# Mutating a nanobody against an L-PSP family protein

A helical glutamate offers its negative charge at one edge of a site otherwise rich in alanine, proline and phenylalanine. The site belongs to the target, an endoribonuclease L-PSP family protein from Actinomycetes. Every structure and binding outcome here comes from computation, with nothing measured.

Target sequence: MTNEHPYPPAFRSGDLVSVSGRLGVTETGALLPGGFDAECPQAFANLDAALRSVGATRADVVKVVVYLTDIADRDGLNRVYEEFFAEPRPARTCVGVASLPYGGVVEVEALARVRDV

Starting nanobody: EVQLVESGGGLVQPGGSLTLSCAASGFTSSIFYMAWYRQAPGKKRELVAGIFSGGSAYYMDSVKGRFTISRDNAKNSVYLQMNSLRAEDTAVYYCAATARSPRNPDYYSVYWGQGTLVTVSS

Folding the sequences together gives this model.
């Protein structure tokens, strides 16, 4: 079982790419054990995979939105974010939310623009 | 085929030290994230420490200041230096690697080693 959702991991329309919210799940759809410290790196790995599936890369990302169930995890988020994105880094919104799917603690979405020549 | 082989586990007294090693082989692309998990009897498997290829590291709170994770990207190896060991650190330690699936590049998979036992006991 690979994709049961009514939406794609990423959608490309011309030079615009919109990436659906990525959670800290494995290929089987299960959350990685270990809470935020495990889920956050995995969520960004899944973001990378979604970008690549439509011909984009992390260098094409212009905006990121991060949802946290505990806003105190923002410092840990920053460490992952700085590893994932080289300078200059995309614009970012980070907000606290009451809950996320599957009981996850972090979710990441992004917008990207595939560059012209 | 992908393999992760742990070594360095053993019996150690409280306050002692051990170094765990994990060698990864068979990967066709770079490994995004490497980690050490542990599982004690009757407990859920938990993340101990993780490290990106760029060197940023994460630690669970109870091991901060005592454990150090490092990796050698050229050897596809990850290490866990464990100091000031406590009875609560007794567990089977598993190496994990997150990398793109060679069969389906739209996915990242987590690959697991078979584990190495660490026993902290008087």
């Amino acid at each position: 079982m690979t994709n049961e959702h009514p939406y794609p991991p990423a959608f490309r329309s011309g030079d615009l790419v919109s990436v659906s919210g990525r959670l800290g799940v494995t290929e089987t759809g299960a959350l990685l054990p270990g809470g935020f410290d495990a889920e956050c790196p995995q969520a960004f790995a899944n973001l990378d995979a979604a970008l690549r599936s439509v011909g984009a890369t992390r260098a094409d990302v212009v905006k990121v939105v991060v949802y946290l169930t505990d806003i105190a995890d923002r410092d840990g988020l920053n460490r992952v974010y700085e590893e994932f994105f080289a300078e200059p880094r995309p614009a970012r919104t980070c907000v606290g939310v009451a809950s996320l799917p599957y009981g996850g603690v972090v979710e990441v979405e992004a917008l990207a623009r595939v560059r012209d020549v | 085929e992908v393999q992760l082989v742990e070594s360095g586990g053993g019996l150690v007294q409280p306050g002692g030290s051990l170094t765990l090693s994990c060698a990864a082989s068979g990967f066709t692309s770079s490994i995004f994230y490497m980690a050490w998990y542990r599982q004690a009897p009757g407990k859920k498997r938990e993340l101990v420490a993780g490290i990106f290829s760029g060197g940023s590291a994460y630690y669970m709170d109870s091991v901060k200041g005592r454990f150090t994770i490092s990796r050698d990207n050229a050897k596809n190896s990850v290490y866990l230096q464990m100091n000031s060991l406590r009875a609560e650190d007794t567990a089977v330690y598993y190496c994990a690697a997150t990398a793109r699936s060679p069969r389906n590049p739209d996915y990242y998979s987590v690959y697991w080693g078979q584990g190495t036992l660490v026993t902290v006991s008087s």

Numbering is sequential along each chain, without an antibody scheme. Of the binder's three recognition loops, CDR1 rests on target P41, A45 and F84, CDR2 hydrogen-bonds to that glutamate, E83, and CDR3 stretches between target E27 and R52. Each step mutates the baseline, the best binder so far, which changes only when predicted binding improves.

1. What do G55->N and A57->E do in CDR2? Result: Predicted binding is reduced. G55 grazes target E83 and A57 grazes target R79, while neither replacement holds a steady contact. Although its charge complements the target arginine, the new glutamate forms no salt bridge.

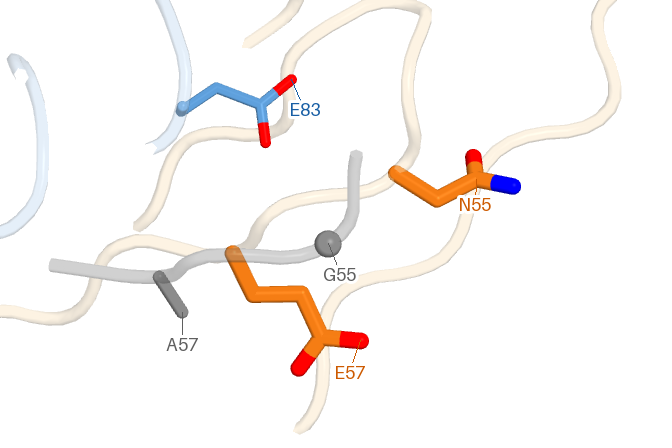
G55->N and A57->E near target E83, with old side chains gray, new ones orange and target residues blue. In every panel, a dashed line is a polar contact in that particular model; the description keeps to bonds found in a majority of the models.

2. How does S56->Y in CDR2 fare with Y108->F in CDR3? Result: The pair is predicted to be very harmful. S56 hydrogen-bonds to target E83 through backbone and side chain. Y108 lies against target A45, D48 and A49 and hydrogen-bonds to D48, which phenylalanine's side chain cannot do. The mutant has no reliable placement, so its contacts are unknown.

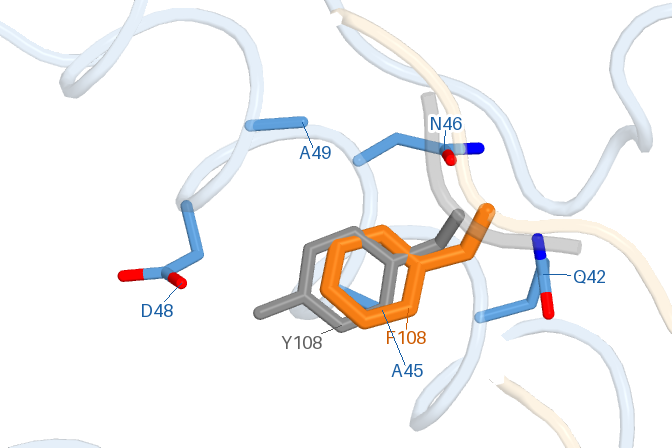
Y108->F beside target A45, D48 and A49.

3. What follows from F32->L in CDR1 plus S56->D? Result: Predicted binding is sharply reduced. The ring of F32 normally covers target A45 and F84. Leucine offers less surface, and aspartate may repel target E83, but the mutant's pose is too uncertain to confirm either explanation.

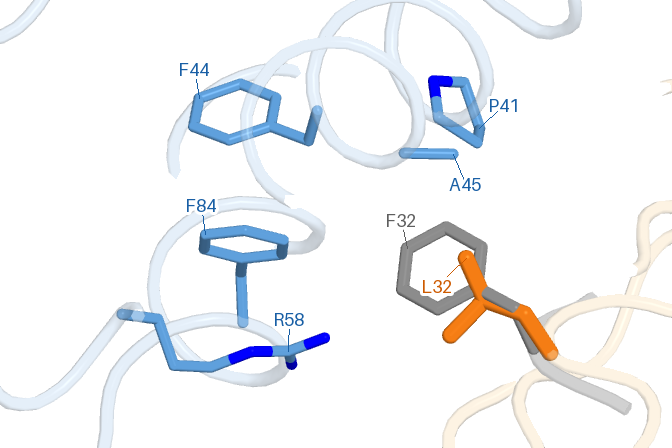
F32->L among target F44, A45 and F84.

4. What if D106->G accompanies Y108->F in CDR3? Result: This is predicted to be strongly harmful. The mutations remove the side chain resting on target S53 and the hydroxyl bonding to target D48. No dependable pose emerges.

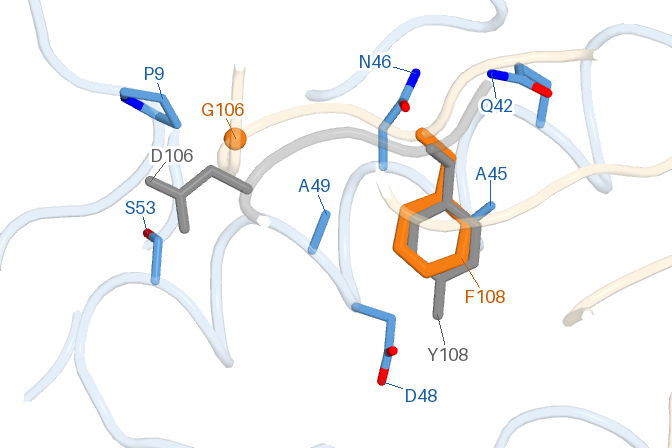
D106->G and Y108->F near target D48, A49 and S53.

5. How do the glycine substitutions S56->G and D106->G perform? Result: Predicted binding is reduced. Position 56 loses its hydrogen bonds to target E83, and position 106 leaves target S53 for a faint touch on A49. Glycine may also loosen both loops.

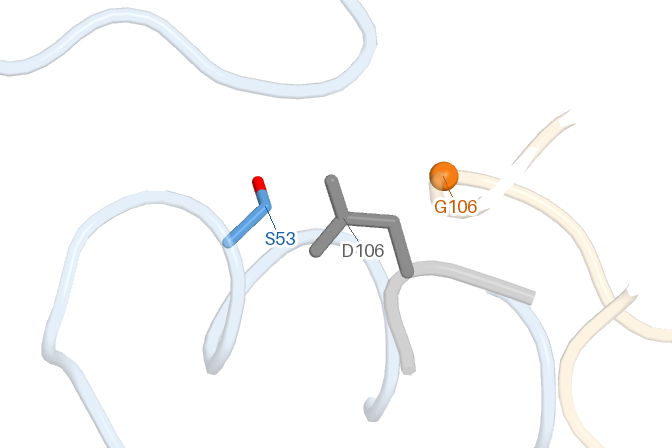
D106->G beside target S53.

6. What happens with F32->Y and S56->D? Result: Predicted binding is greatly reduced, and the binder cannot be placed with confidence. Tyrosine brings a hydroxyl toward nonpolar target A45 and F84, while aspartate replaces a hydrogen-bond donor to target E83 with a like charge. Either could be responsible.

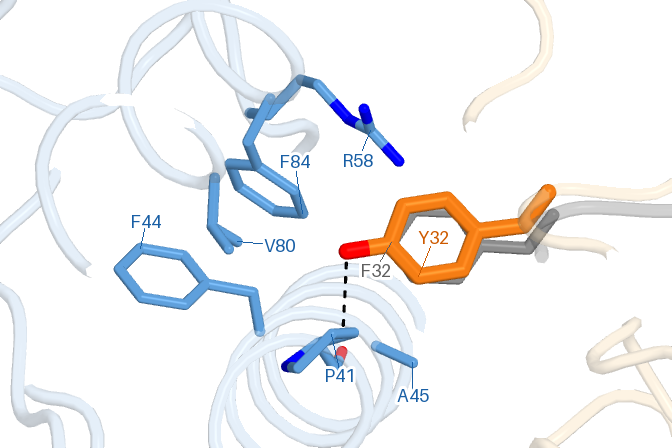
F32->Y among target F44, A45, V80 and F84.

7. How does F32->I combine with R100->K in CDR3? Result: The combination is predicted to be very harmful. Isoleucine puts a branched chain where a flat ring meets target F84. R100 leans on target R52 despite their like charges, and lysine keeps that charge. The new arrangement is unresolved.

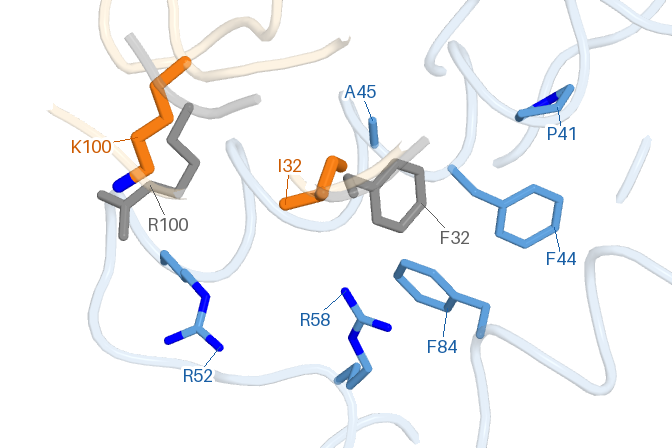
F32->I and R100->K with target A45, R52 and F84.

8. What about F32->L with R100->T? Result: Predicted binding is reduced, again without a trustworthy pose. Threonine removes the positive charge near target R52, but any relief may be outweighed by losing the arginine's packing or the ring at binder position 32.

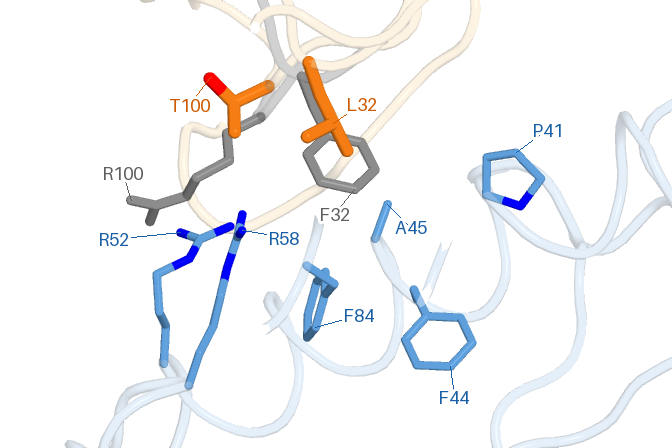
F32->L and R100->T with target A45, R52 and F84.

9. What comes of Y33->R in CDR1 and F52->W in CDR2? Result: They are predicted to be harmful. Y33 sits against target P41, whereas arginine only brushes target L32 and P41. W52 keeps the contacts with target P41, V80 and E83 and adds F84. Lost packing at binder position 33 is a plausible, unisolated cause.

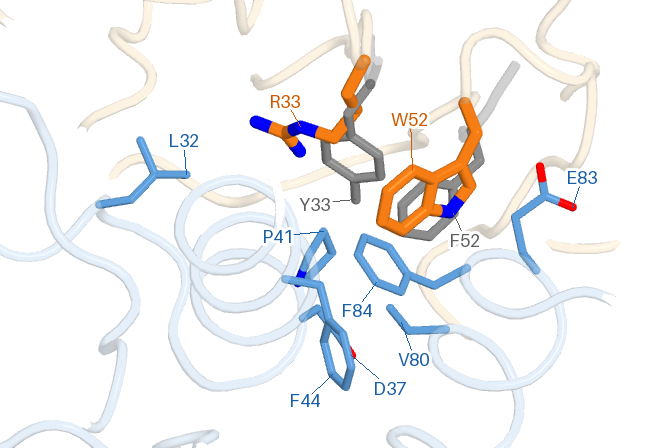
Y33->R and F52->W around target L32, P41, V80 and F84.

10. How does S53->L in CDR2 fare alongside Y108->F? Result: Predicted binding is heavily reduced, leaving the pose in doubt. Binder S53 has no lasting target contact to lose, so suspicion falls on the hydroxyl that bonds to target D48, though leucine might also disturb CDR2.

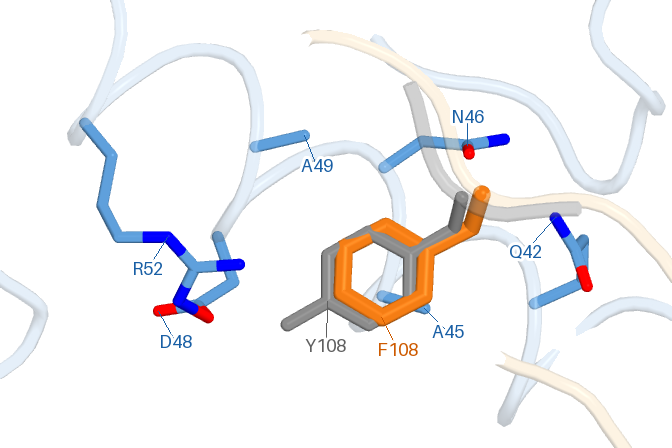
Y108->F near target A45, D48 and R52.

11. What is the effect of G55->K with V110->T in CDR3? Result: It is predicted to be severely harmful. Lysine could attract target E83, but the loop may need glycine's flexibility. Threonine adds polarity where V110 meets the hydrophobic target L32. With no reliable pose, both explanations remain guesses.

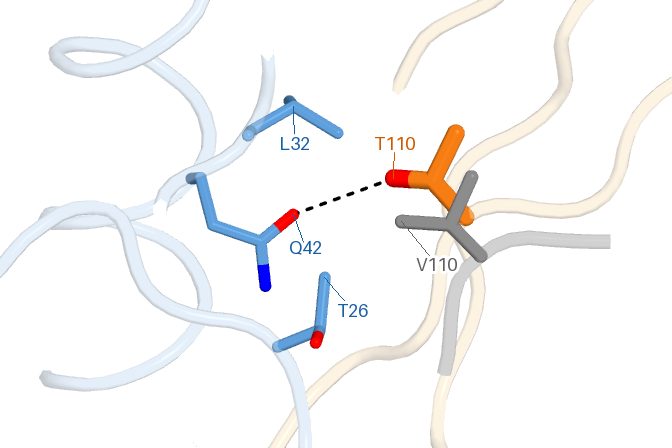
V110->T beside target T26, L32 and Q42.

12. What do T98->A and V110->W do in CDR3? Result: Predicted binding is much reduced. T98 lightly touches target Q42 and A45, and tryptophan may be too bulky for valine's place against target L32. The mutant's contacts cannot be established.

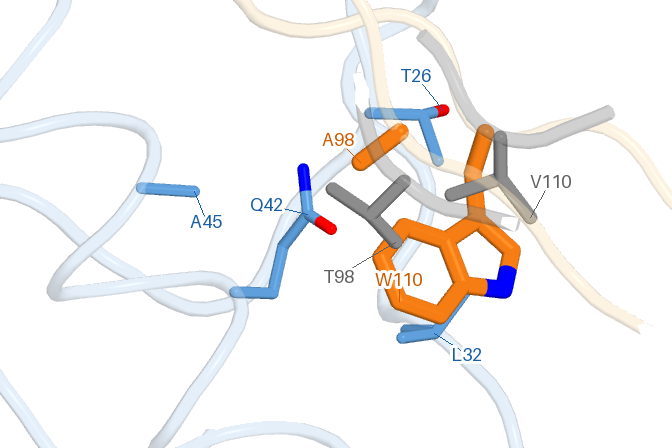
T98->A and V110->W near target L32, Q42 and A45.

13. How do Y33->W and S56->Y perform? Result: Predicted binding is improved, and both enter the baseline. The larger W33 retains target P41, reaches L32 and hydrogen-bonds to Q42. Y56 exchanges serine's bonds to target E83 for packing and a hydrogen bond with R79. Elsewhere, binder T98 bonds to target Q42, and binder D106 and Y107 engage target R22. Broader aromatic coverage may explain the gain, though neither mutation is tested alone.

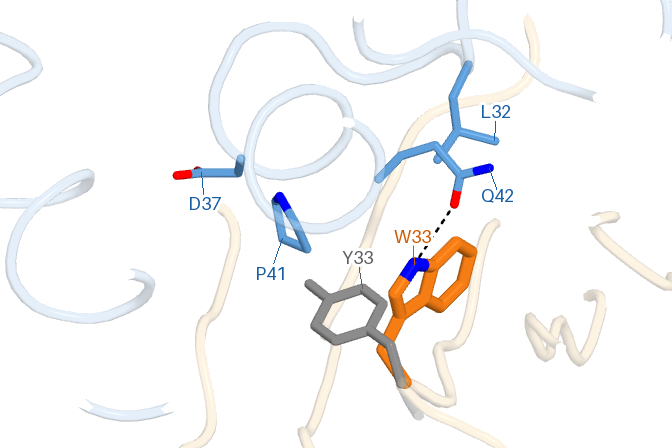
Y33->W among target L32, P41 and Q42.

14. On this baseline, what follows from F52->W and Y108->F? Result: The pair is predicted to be very harmful. W52 keeps target P41 and V80 but loses E83. F108 gives up hydrogen bonds to target Q42, N46 and D48, and its backbone pairs with that of target E27, suggesting a displaced CDR3. Binder W33 loses its bond to target Q42, and the contacts gained with target R22 disappear.

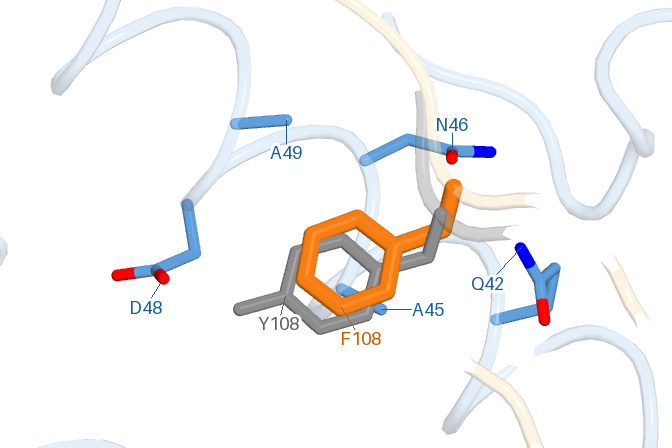
Y108->F alongside target Q42, N46 and D48.

15. What happens with Y58->V in CDR2 and Y107->T in CDR3? Result: They are predicted to be helpful and are carried forward. V58 keeps target D37 but releases P41. T107 abandons target R22, V25 and E27 and merely skims A49. Binder W33 also loses its bond to target Q42, yet the backbones of binder G55 and Y56 now bond to target E83. Smaller side chains may let CDR2 settle more favorably.

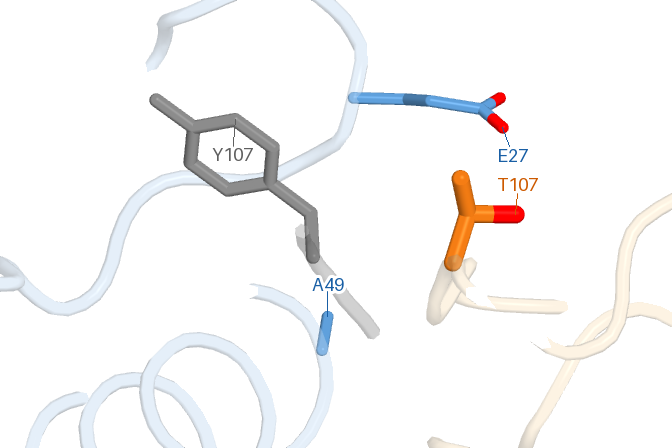
Y107->T near target E27 and A49, with the old binder laid onto the new pose.

16. How does T98->V pair with Y108->F? Result: Predicted binding is sharply reduced. V98 trades a hydrogen bond to target Q42 for packing against L32. F108 loses target D48 and again makes a backbone bond with E27, while binder G55 lets go of target E83. The missing hydroxyls may help position CDR3.

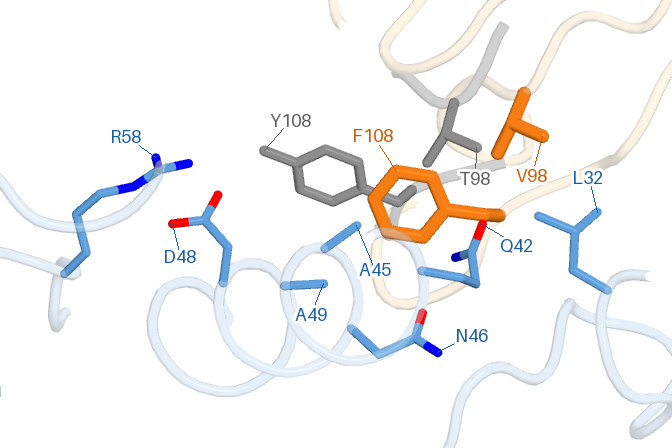
T98->V and Y108->F with target L32, Q42 and D48.

17. What comes of S53->G and Y108->N? Result: Predicted binding is improved, so both join the baseline. Binder position 53 only grazes target E83, before and after. N108 replaces tyrosine's packing and bond to target D48 with hydrogen bonds to target R52 and the A45 backbone. Binder F32 gains target F44, and binder D106 gains target S53. Hydrogen bonding may matter more than a ring at position 108, although the glycine could contribute.

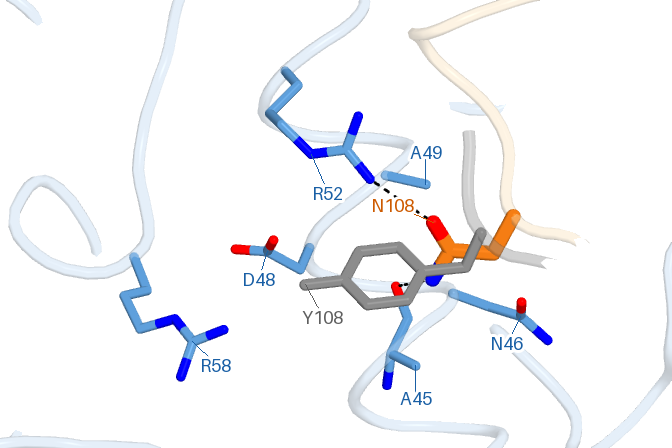
Y108->N beside target A45, D48 and R52.

18. What do S109->D and V110->I do in CDR3? Result: They are predicted to be strongly harmful. S109 hydrogen-bonds to target E27, whereas aspartate presses a like charge against it. I110 keeps valine's contacts with target T26 and L32. Repulsion is the likelier cause, despite a new salt bridge from binder R103 to target E27.

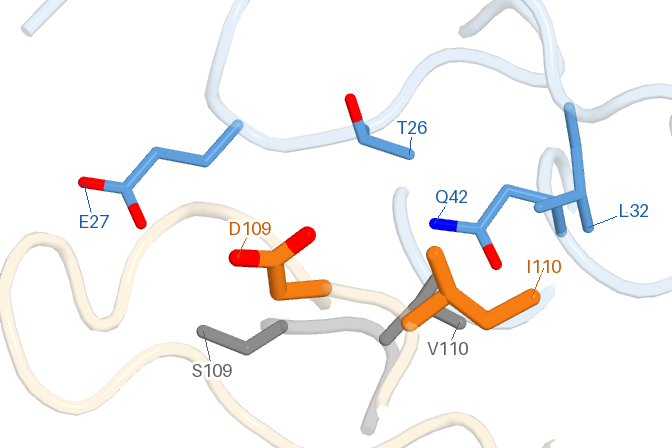
S109->D and V110->I near target T26, E27 and L32.

19. How does CDR2 respond to G54->A and Y56->Q? Result: Predicted binding is greatly reduced. Both positions lose their backbone bonds to target E83, and glutamine does not reproduce tyrosine's packing against target R79. Binder F32 also slips off target F44 and E83. The added methyl or the missing ring may unseat the loop.

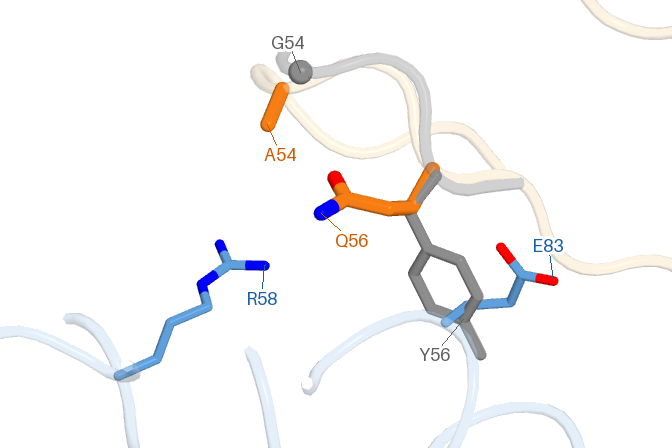
G54->A and Y56->Q near target R58 and E83, with the old binder laid onto the new pose.

The best design is the baseline from step 17, carrying Y33->W, S53->G, S56->Y, Y58->V, Y107->T and Y108->N. Its predicted binding is greatly improved over the start, and its interface is modelled with confidence.

Final sequence: EVQLVESGGGLVQPGGSLTLSCAASGFTSSIFWMAWYRQAPGKKRELVAGIFGGGYAVYMDSVKGRFTISRDNAKNSVYLQMNSLRAEDTAVYYCAATARSPRNPDTNSVYWGQGTLVTVSS

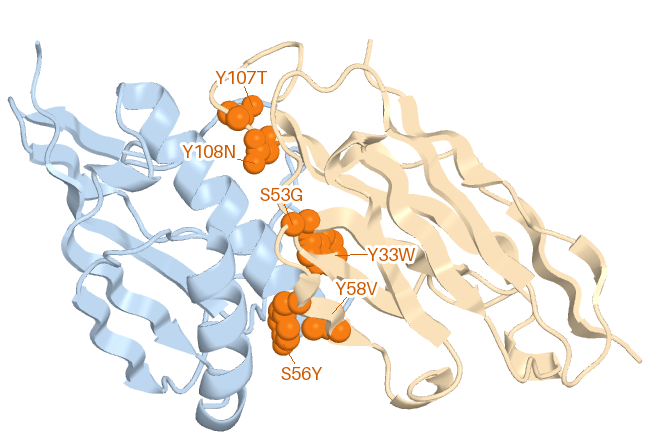
The final complex, with the target pale blue, the binder pale orange and side chains that differ from the start as orange spheres.

The predictions favor an aromatic core of binder F32, W33 and F52 around target P41, with binder G54, G55 and Y56 presenting their backbones to target E83. Framework residues Y37 and L47 cover target P33, G34 and D37. In CDR3, they favor a hydrogen-bonding side chain at 108, a neutral donor at 109 for target E27, and a compact hydrophobic residue at 110 for target L32. Smaller residues suffice at binder positions 58 and 107. Because the mutations come in pairs, individual preferences remain inferences, but the predictions argue against phenylalanine at 108, replacing F32 or the glycines at 54 and 55, and placing acidic side chains beside target E27 or E83.